# A minibinder against Mesomycoplasma uracil-DNA glycosylase

The target is uracil-DNA glycosylase from Mesomycoplasma.

Target sequence: MEYKNYQIYPEKQDLFRAIELTSLENLKIVIVGQDPYHQKGQADGLAFSSRAKILPPSLKNIFSEIKKSYPNFSKTDGNLQNWAKQGVLLLNTVLSVRESSPNSHEKIGWQTFSLNLINFILSNKKDIVFLILGQKAKTCLKNVDFSAQKVFFIHILRP

Starting binder sequence: MDFEDNPYAIAVPIVIKLIDAYLKSNKIPGKKRKKAYKILDKQRKIKRKNPNITAEEAKEMLSELQELLKELQ

Predicted starting complex, target first:
Amino acid sequence: MEYKNYQIYPEKQDLFRAIELTSLENLKIVIVGQDPYHQKGQADGLAFSSRAKILPPSLKNIFSEIKKSYPNFSKTDGNLQNWAKQGVLLLNTVLSVRESSPNSHEKIGWQTFSLNLINFILSNKKDIVFLILGQKAKTCLKNVDFSAQKVFFIHILRP
Amino acid sequence: MDFEDNPYAIAVPIVIKLIDAYLKSNKIPGKKRKKAYKILDKQRKIKRKNPNITAEEAKEMLSELQELLKELQ
């Protein structure tokens, strides 16, 4: 129904790409975002990652800080799949979005799915680092028990 | 990139950025603010001098940043 009437991002084949690329066995870091980029060509199924030629501002800011600490950091594209393959789960709490309509799929059940996935991780792993980026992601996860993990809950205006 | 083979090393600058933004967006007493920036600057210098830090070294850096954030919040 929704896919029949609206352009939805990311593409269906990318919808679960984060958990396809990052195994539980290799899991070291979980970076939690809110929902996918909502413009054509941006979202690729990994939080903050983008196929777009022009990097979204949030990713550009992350790369800028990395370069302050790692002067040899030379990555120019926004595709973070190598991070995912190295054990960084790039997970949005809401996995899909209508074109040009941020947070449009917030209420259709994705937050329950993402909570279940995070609780599954917590039941099977300890010492995972969680970076919870953004107020909506923080609100979604407010009652989760991260006591066996390293967690960073930071709400900021922009990264 | 050598640091991208170490996910914990990827996380450190992201956390530094988040704490820096938190300090700019919130009213933090001047003494705590100065201490926080000293820690962030130290963290940046260590990685600039040693781009091939180990996973254990990166985890220690993350632990220090976690304690700092607890003090600020």

All structures and binding outcomes described here are computed predictions, not experimental measurements.

## Helix 1 and its neighbours

Candidate 1 mutates Leu18 to Ile and Tyr22 to Phe in the binder's first helix, and Arg44 to Ile in its second. By the model, it is more likely to bind than the starting design. Leu18 touches target Leu133, Ile154 and Ile156, whereas Ile18 keeps only Ile154. Phe22 gives up the tyrosine's contact with Ile154, and Ile44 loses the arginine's salt bridge to target Glu65, along with its potentially repulsive approach to Lys68. Binder Lys17 now pairs with Glu65. The contacts do not clearly explain the gain, but all three mutations enter the baseline, the best design so far.

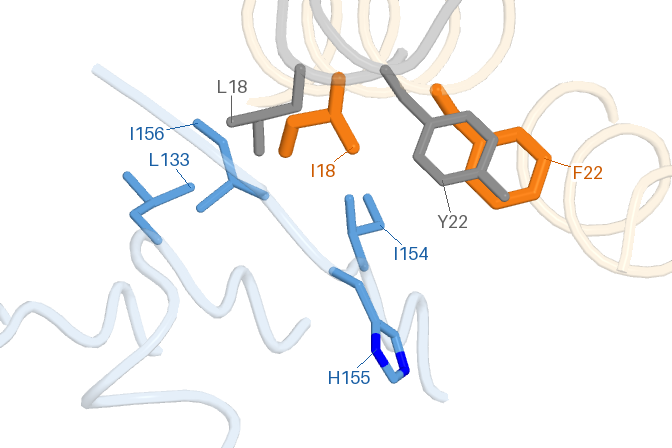
Leu18 to Ile and Tyr22 to Phe near target Leu133, Ile154 and Ile156, with old side chains gray, new ones orange and target residues blue. In every panel, a dashed line is a polar contact in that particular model; the description keeps to bonds found in a majority of the models.

Candidate 2 changes Tyr8 to Phe and Ile10 to Glu in helix 1, and Gln73 to Asp at the binder's C-terminus. Predicted binding becomes far less likely. In the baseline, Tyr8 rests on target Lys28, Ile29 and Val129, Ile10 lies against Trp83, and Gln73 has no stable partner. The variant cannot be placed reliably on the target. A carboxylate at the hydrophobic Trp83 contact is a plausible cause, though untested alone.

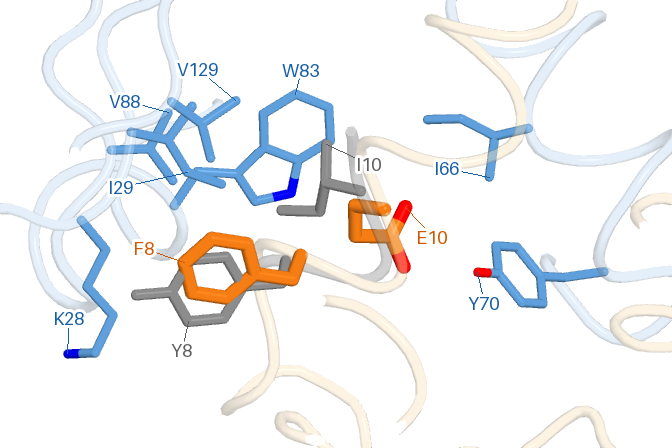
Tyr8 to Phe and Ile10 to Glu, overlaid on the earlier pose near target Lys28, Ile29 and Trp83.

Candidate 3 takes Tyr8 to Met and Ala9 to Thr in helix 1, and Arg48 to Lys in helix 2. The model finds it much less likely to bind. No dependable pose emerges, so the fate of Tyr8's packing, Ala9's backbone hydrogen bond to target Tyr70 and Arg48's bond to the backbone of target Lys68 is unknown. Losing the aromatic ring or adding a β-branched neighbour might unsettle the start of the helix.

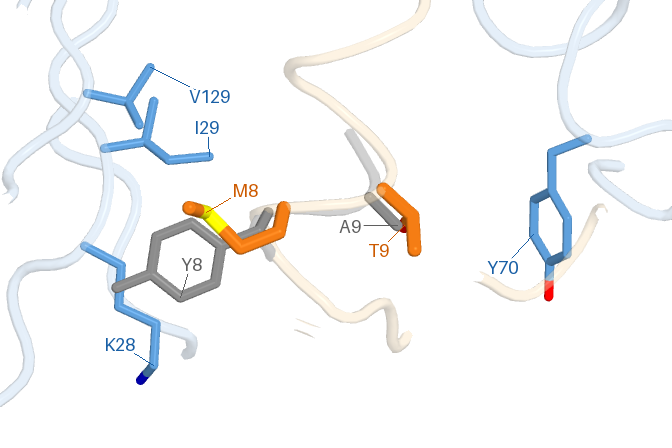
Tyr8 to Met and Ala9 to Thr near target Lys28, Ile29, Tyr70 and Val129.

Candidate 4 carries one helix 1 mutation, Asp20 to Ser, and is less likely to bind, by the model. Neither side chain touches the target consistently, so contacts offer no explanation. The baseline keeps Asp20.

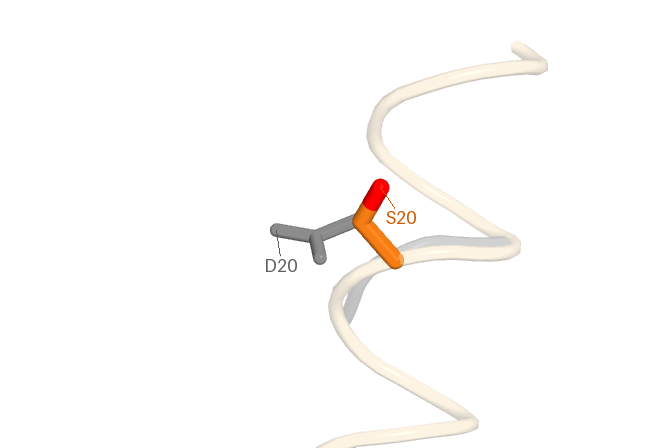
Asp20 to Ser, with no target residue close enough to be drawn.

Candidate 5 combines Glu4 to Met in the N-terminal loop with Lys17 to Arg and Ile18 to Leu in helix 1. Its modelled chance of binding falls. Met4 packs against target Asn82 and Gln86, where the glutamate only grazes Gln86, but binder Asp5 loses its backbone hydrogen bond to that residue. Arg17 preserves the salt bridge to target Glu65, and Leu18 stays on target Ile154. No single mutation can be blamed.

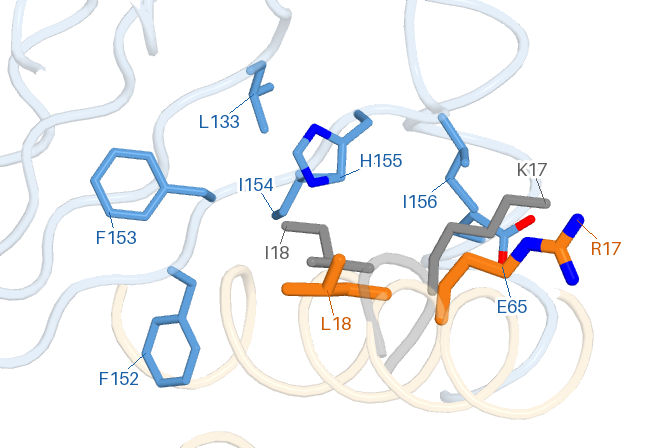
Lys17 to Arg and Ile18 to Leu near target Glu65, Leu133 and Ile154.

## The surface around target Ile29 and Val129

In candidate 6, Lys59 to Trp in helix 3 makes binding far less likely in the model. The lysine has no steady partner at this stage, while the tryptophan lies against target Asp127 and Val129. A bulky ring may suit this partly acidic edge less well than a flexible positive side chain, despite the added contact.

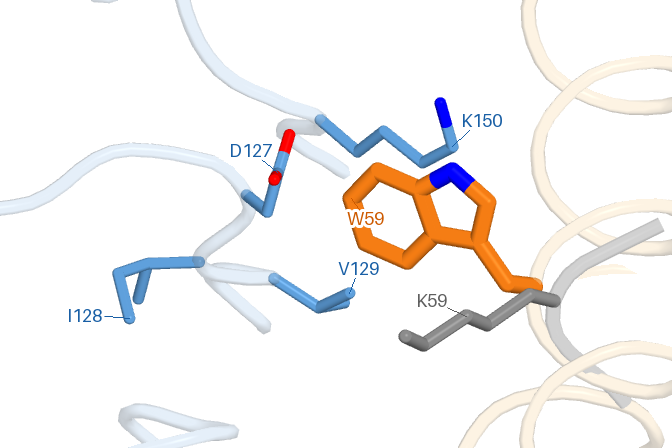
Lys59 to Trp near target Asp127, Val129 and Lys150.

Candidate 7 pairs Tyr8 to Phe with Arg48 to Gln, and the predicted likelihood of binding drops. Phe8 retains the packing on target Lys28, Ile29 and Val129, which suggests that losing the hydroxyl does not by itself account for the missing pose of candidate 2. The shorter, neutral Gln48 merely brushes target Lys68 and Ser69, without the arginine's hydrogen bond. Either mutation could contribute.

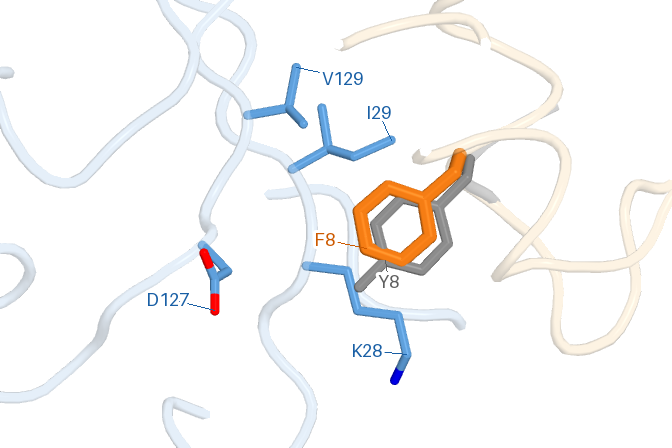
Tyr8 to Phe near target Lys28, Ile29 and Val129.

Candidate 8 mutates Ala11 to Phe in helix 1. The model rates it less likely to bind. Alanine only skims target Ile29, Val129 and Leu131, whereas phenylalanine packs among Ile29, Ile31, Trp83 and Leu131. Yet binder Ile14 leaves target Leu131 for Ile66, and binder Pro13 loses Ile66. The ring seems to gain its contacts by displacing its own helix, so the baseline retains alanine.

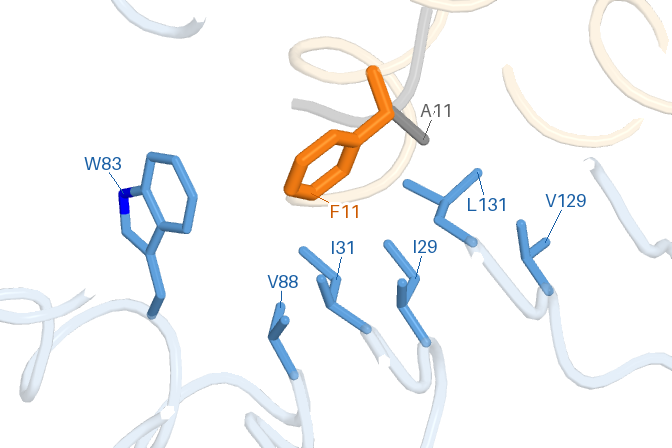
Ala11 to Phe among target Ile29, Ile31, Trp83 and Leu131.

## The target helix around Glu65 and the Asp127 loop

Candidate 9 introduces Pro13 to Leu in helix 1 and Ala55 to Lys in helix 3. By the model, binding becomes more likely. Pro13 touches target Ile66, Ser69 and Tyr70; in a shifted pose, Leu13 sits on Glu65 and Ile66. Leucine also restores a backbone NH, which may regularise the helix. Where Ala55 has no stable contact, Lys55 forms a salt bridge with target Asp127, hydrogen-bonds to its backbone and packs against it and Val129. Both changes are chemically plausible contributors, and both join the baseline.

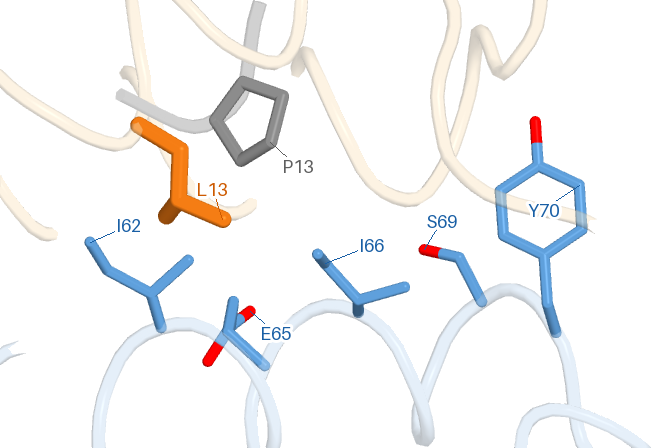
Pro13 to Leu near target Glu65, Ile66, Ser69 and Tyr70.

With Phe3 to His in the N-terminal loop and Leu13 to Trp, candidate 10 is predicted to be far less likely to bind. The more polar His3 abandons the phenylalanine's packing on target Tyr70, and binder Glu4 loses target Phe73. Trp13 keeps target Glu65 and Ile66 and adds Ser69. The loop may have lost an anchor, or the indole may be too large.

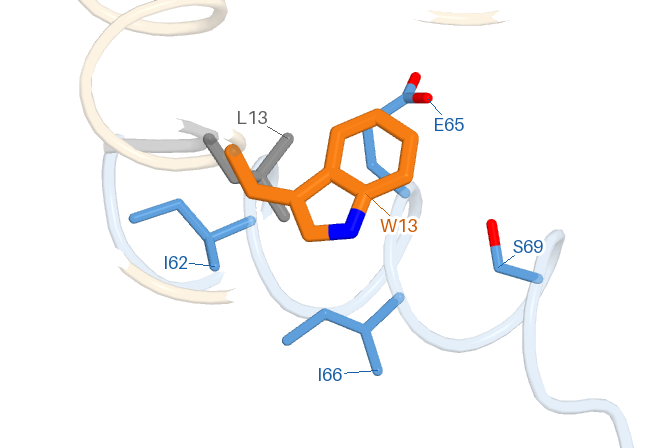
Leu13 to Trp near target Glu65, Ile66 and Ser69.

## Helix 2 and the Tyr70 region

Candidate 11 changes Lys47 to Leu and Arg48 to Leu in helix 2, together with Gln73 to Asn. The model considers binding less likely. Lys47's hydrogen bond to target Ser69 gives way to a glancing contact with Tyr70. Arg48, which in this baseline forms a salt bridge with target Glu65, is replaced by a leucine against Ile66 and Tyr70. Asn73 keeps the glutamine's hydrogen bonds to the backbone of target His155 and Leu157, making the lost polar contacts of helix 2 the likelier cause.

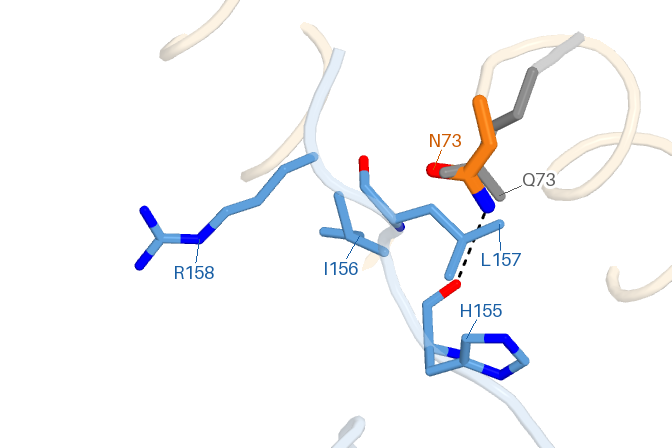
Gln73 to Asn beside target His155, Ile156 and Leu157.

Candidate 12 isolates Lys47 to Leu, which also lowers the modelled likelihood of binding. The hydrogen bond to target Ser69 is exchanged for a backbone hydrogen bond to Tyr70. In this setting the exchange appears insufficient, and the baseline is unchanged.

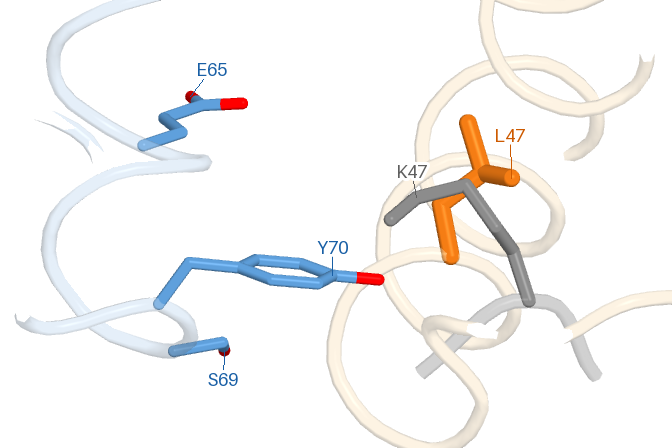
Lys47 to Leu near target Glu65, Ser69 and Tyr70.

Candidate 13 combines Ile44 to Arg, Lys47 to Leu and Arg48 to Lys. It is more likely to bind, according to the model. Ile44 hardly reaches target Glu65, but the restored arginine forms a salt bridge with it, packs against Lys68 despite their like charges, and makes a backbone hydrogen bond with Ser69. Lys48 relinquishes Glu65 and rests on Ser69, while Leu47 trades the Ser69 hydrogen bond for packing on Tyr70. Since Leu47 is unfavourable alone, its value apparently depends on its neighbours. All three mutations are carried forward.

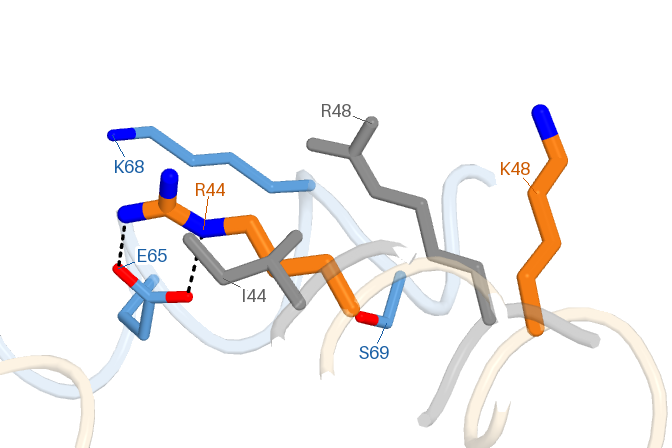
Ile44 to Arg and Arg48 to Lys near target Glu65, Lys68 and Ser69.

## The Phe152–Leu157 segment, central helix 1 and the termini

Candidate 14 mutates Ile18 to Leu, Phe22 to Tyr and Leu47 to Arg. Its predicted chance of binding is much lower. Leu18 matches the isoleucine's current contacts with target Leu133 and Ile154. Tyr22, however, loses the phenylalanine's packing on target Ile156 and only grazes His155, while Arg47 leaves Tyr70 to hydrogen-bond with Ser69. Making two hydrophobic contact residues more polar may explain the decline.

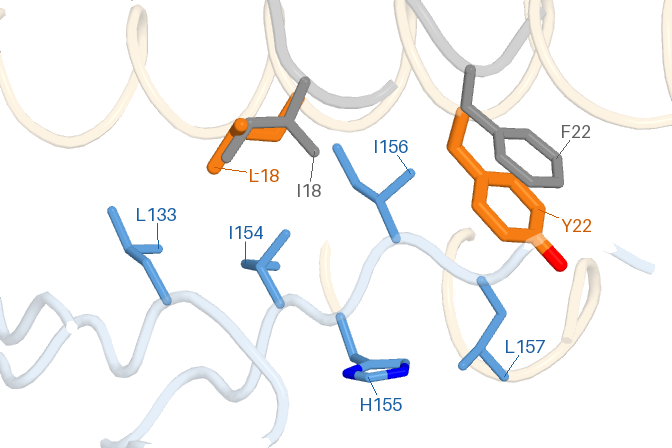
Ile18 to Leu and Phe22 to Tyr near target Leu133, Ile154, His155 and Ile156.

Candidate 15 makes the single mutation Lys17 to Ala, and the model judges it more likely to bind. The lysine lies along target Asn61 and Glu65, by now without a salt bridge. Alanine touches Ile62 and Glu65, and binder Pro7 regains target Lys28. A small, helix-favouring residue may let the two helices sit more snugly. Ala17 enters the baseline.

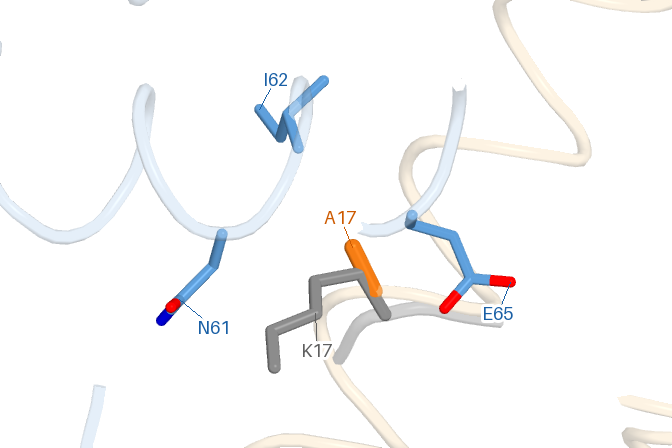
Lys17 to Ala near target Asn61, Ile62 and Glu65.

Ile10 to Leu, Leu47 to Gly and Gln73 to Trp make up candidate 16, which is far less likely to bind in the model. Leu10 stays on target Trp83. Gly47 loses both packing and hydrogen bonding to target Tyr70, and may weaken helix 2. Trp73 still touches target Ile156 but lacks the glutamine's bonds to the His155 and Leu157 backbone. Either loss could matter.

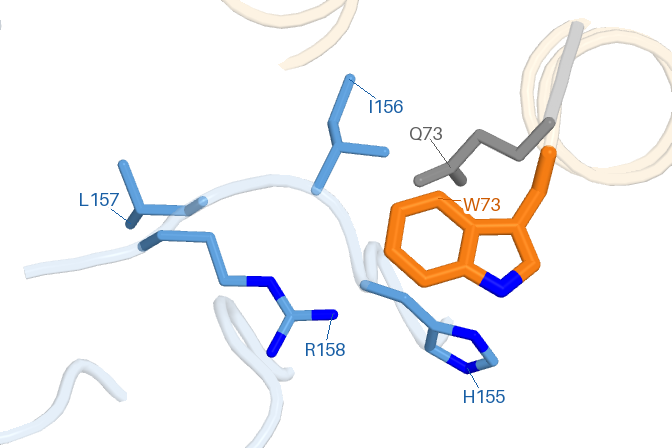
Gln73 to Trp beside target His155, Ile156 and Leu157.

Candidate 17 joins Ala17 to Leu with Gln66 to Glu and Leu69 to Ala in helix 3. The computed likelihood of binding falls sharply. Leu17 adds target Asn61 to the alanine's contacts, but binder Ile14 loses target Ile62. Glu66 keeps the packing on target Phe152 and Ile154 and the bond to the Phe153 backbone, though now with a charge. Ala69 retains target Ile156 but loses Ile154. Crowding, partial charge burial and thinner packing are all possible causes.

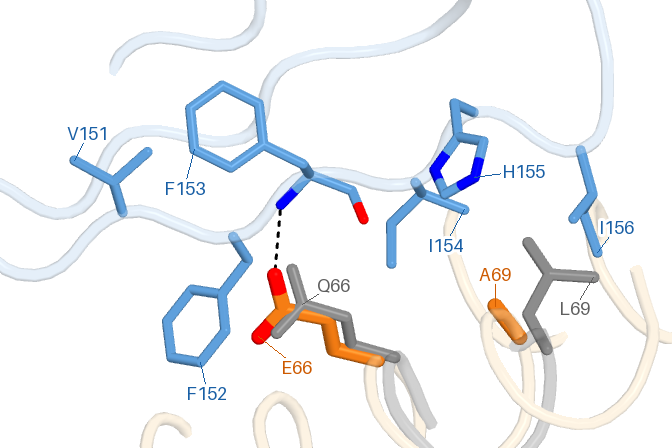
Gln66 to Glu and Leu69 to Ala near target Phe152, Phe153, Ile154 and Ile156.

Candidate 18, Glu4 to Ser, is about as likely to bind as the baseline, by the model. The glutamate packs on target Trp83, whereas serine only brushes Trp83 and Gln86, so this contact seems dispensable. Glu4 remains.

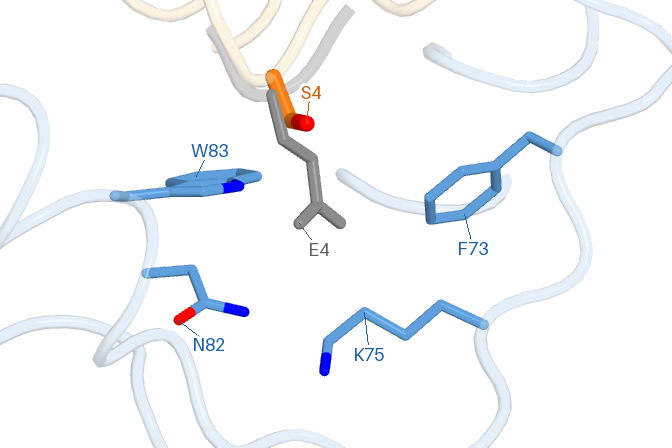
Glu4 to Ser near target Phe73, Lys75, Asn82 and Trp83.

## The interface as a whole

The best design is candidate 15, which the model places confidently and finds far more likely to bind than the starting design. It differs from the start by Leu13, Ala17, Ile18, Phe22, Leu47, Lys48 and Lys55.

Final binder sequence: MDFEDNPYAIAVLIVIAIIDAFLKSNKIPGKKRKKAYKILDKQRKILKKNPNITKEEAKEMLSELQELLKELQ

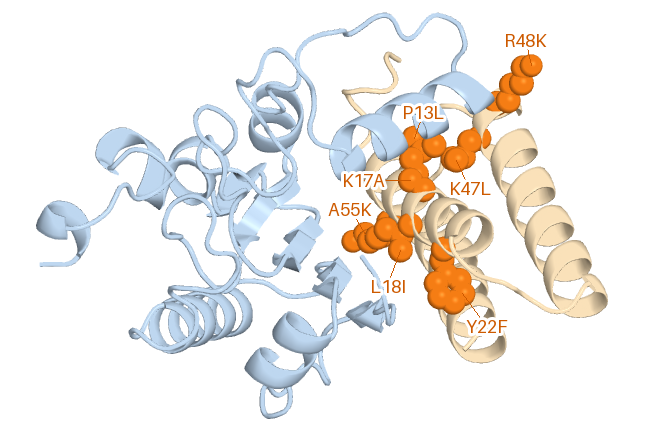
The final complex, with the target pale blue, the binder pale orange and side chains that differ from the start as orange spheres.

The predictions favour a hydrophobic core built on helix 1 and the preceding loop. Binder Phe3 covers target Ile66, Tyr70, Phe73 and Trp83; Pro7 and an aromatic residue at 8 cover Lys28 and Ile29; and aliphatic side chains at 10, 13, 14 and 15 meet Trp83, Ile66, Ile62 and Leu131. Positions 11 and 17 do best as alanine. Binder Ile18, Phe22, Leu62 and Leu69 supply nonpolar packing across target Leu133, Phe152, Ile154 and Ile156, and Leu47 rests on Tyr70.

Around this core, the model favours positive side chains facing target acids, with Arg44 at Glu65 and Lys55 and Lys59 at Asp127, and neutral amides at 66 and 73 that hydrogen-bond to the target backbone. Many of these preferences are inferred from grouped mutations. The single mutations argue against large rings at 11 and 59, serine at 20, and leucine at 47 without accompanying changes in helix 2. Less certainly, the predictions discourage polar replacements at hydrophobic contacts and trimming the side chains at 47 or 69.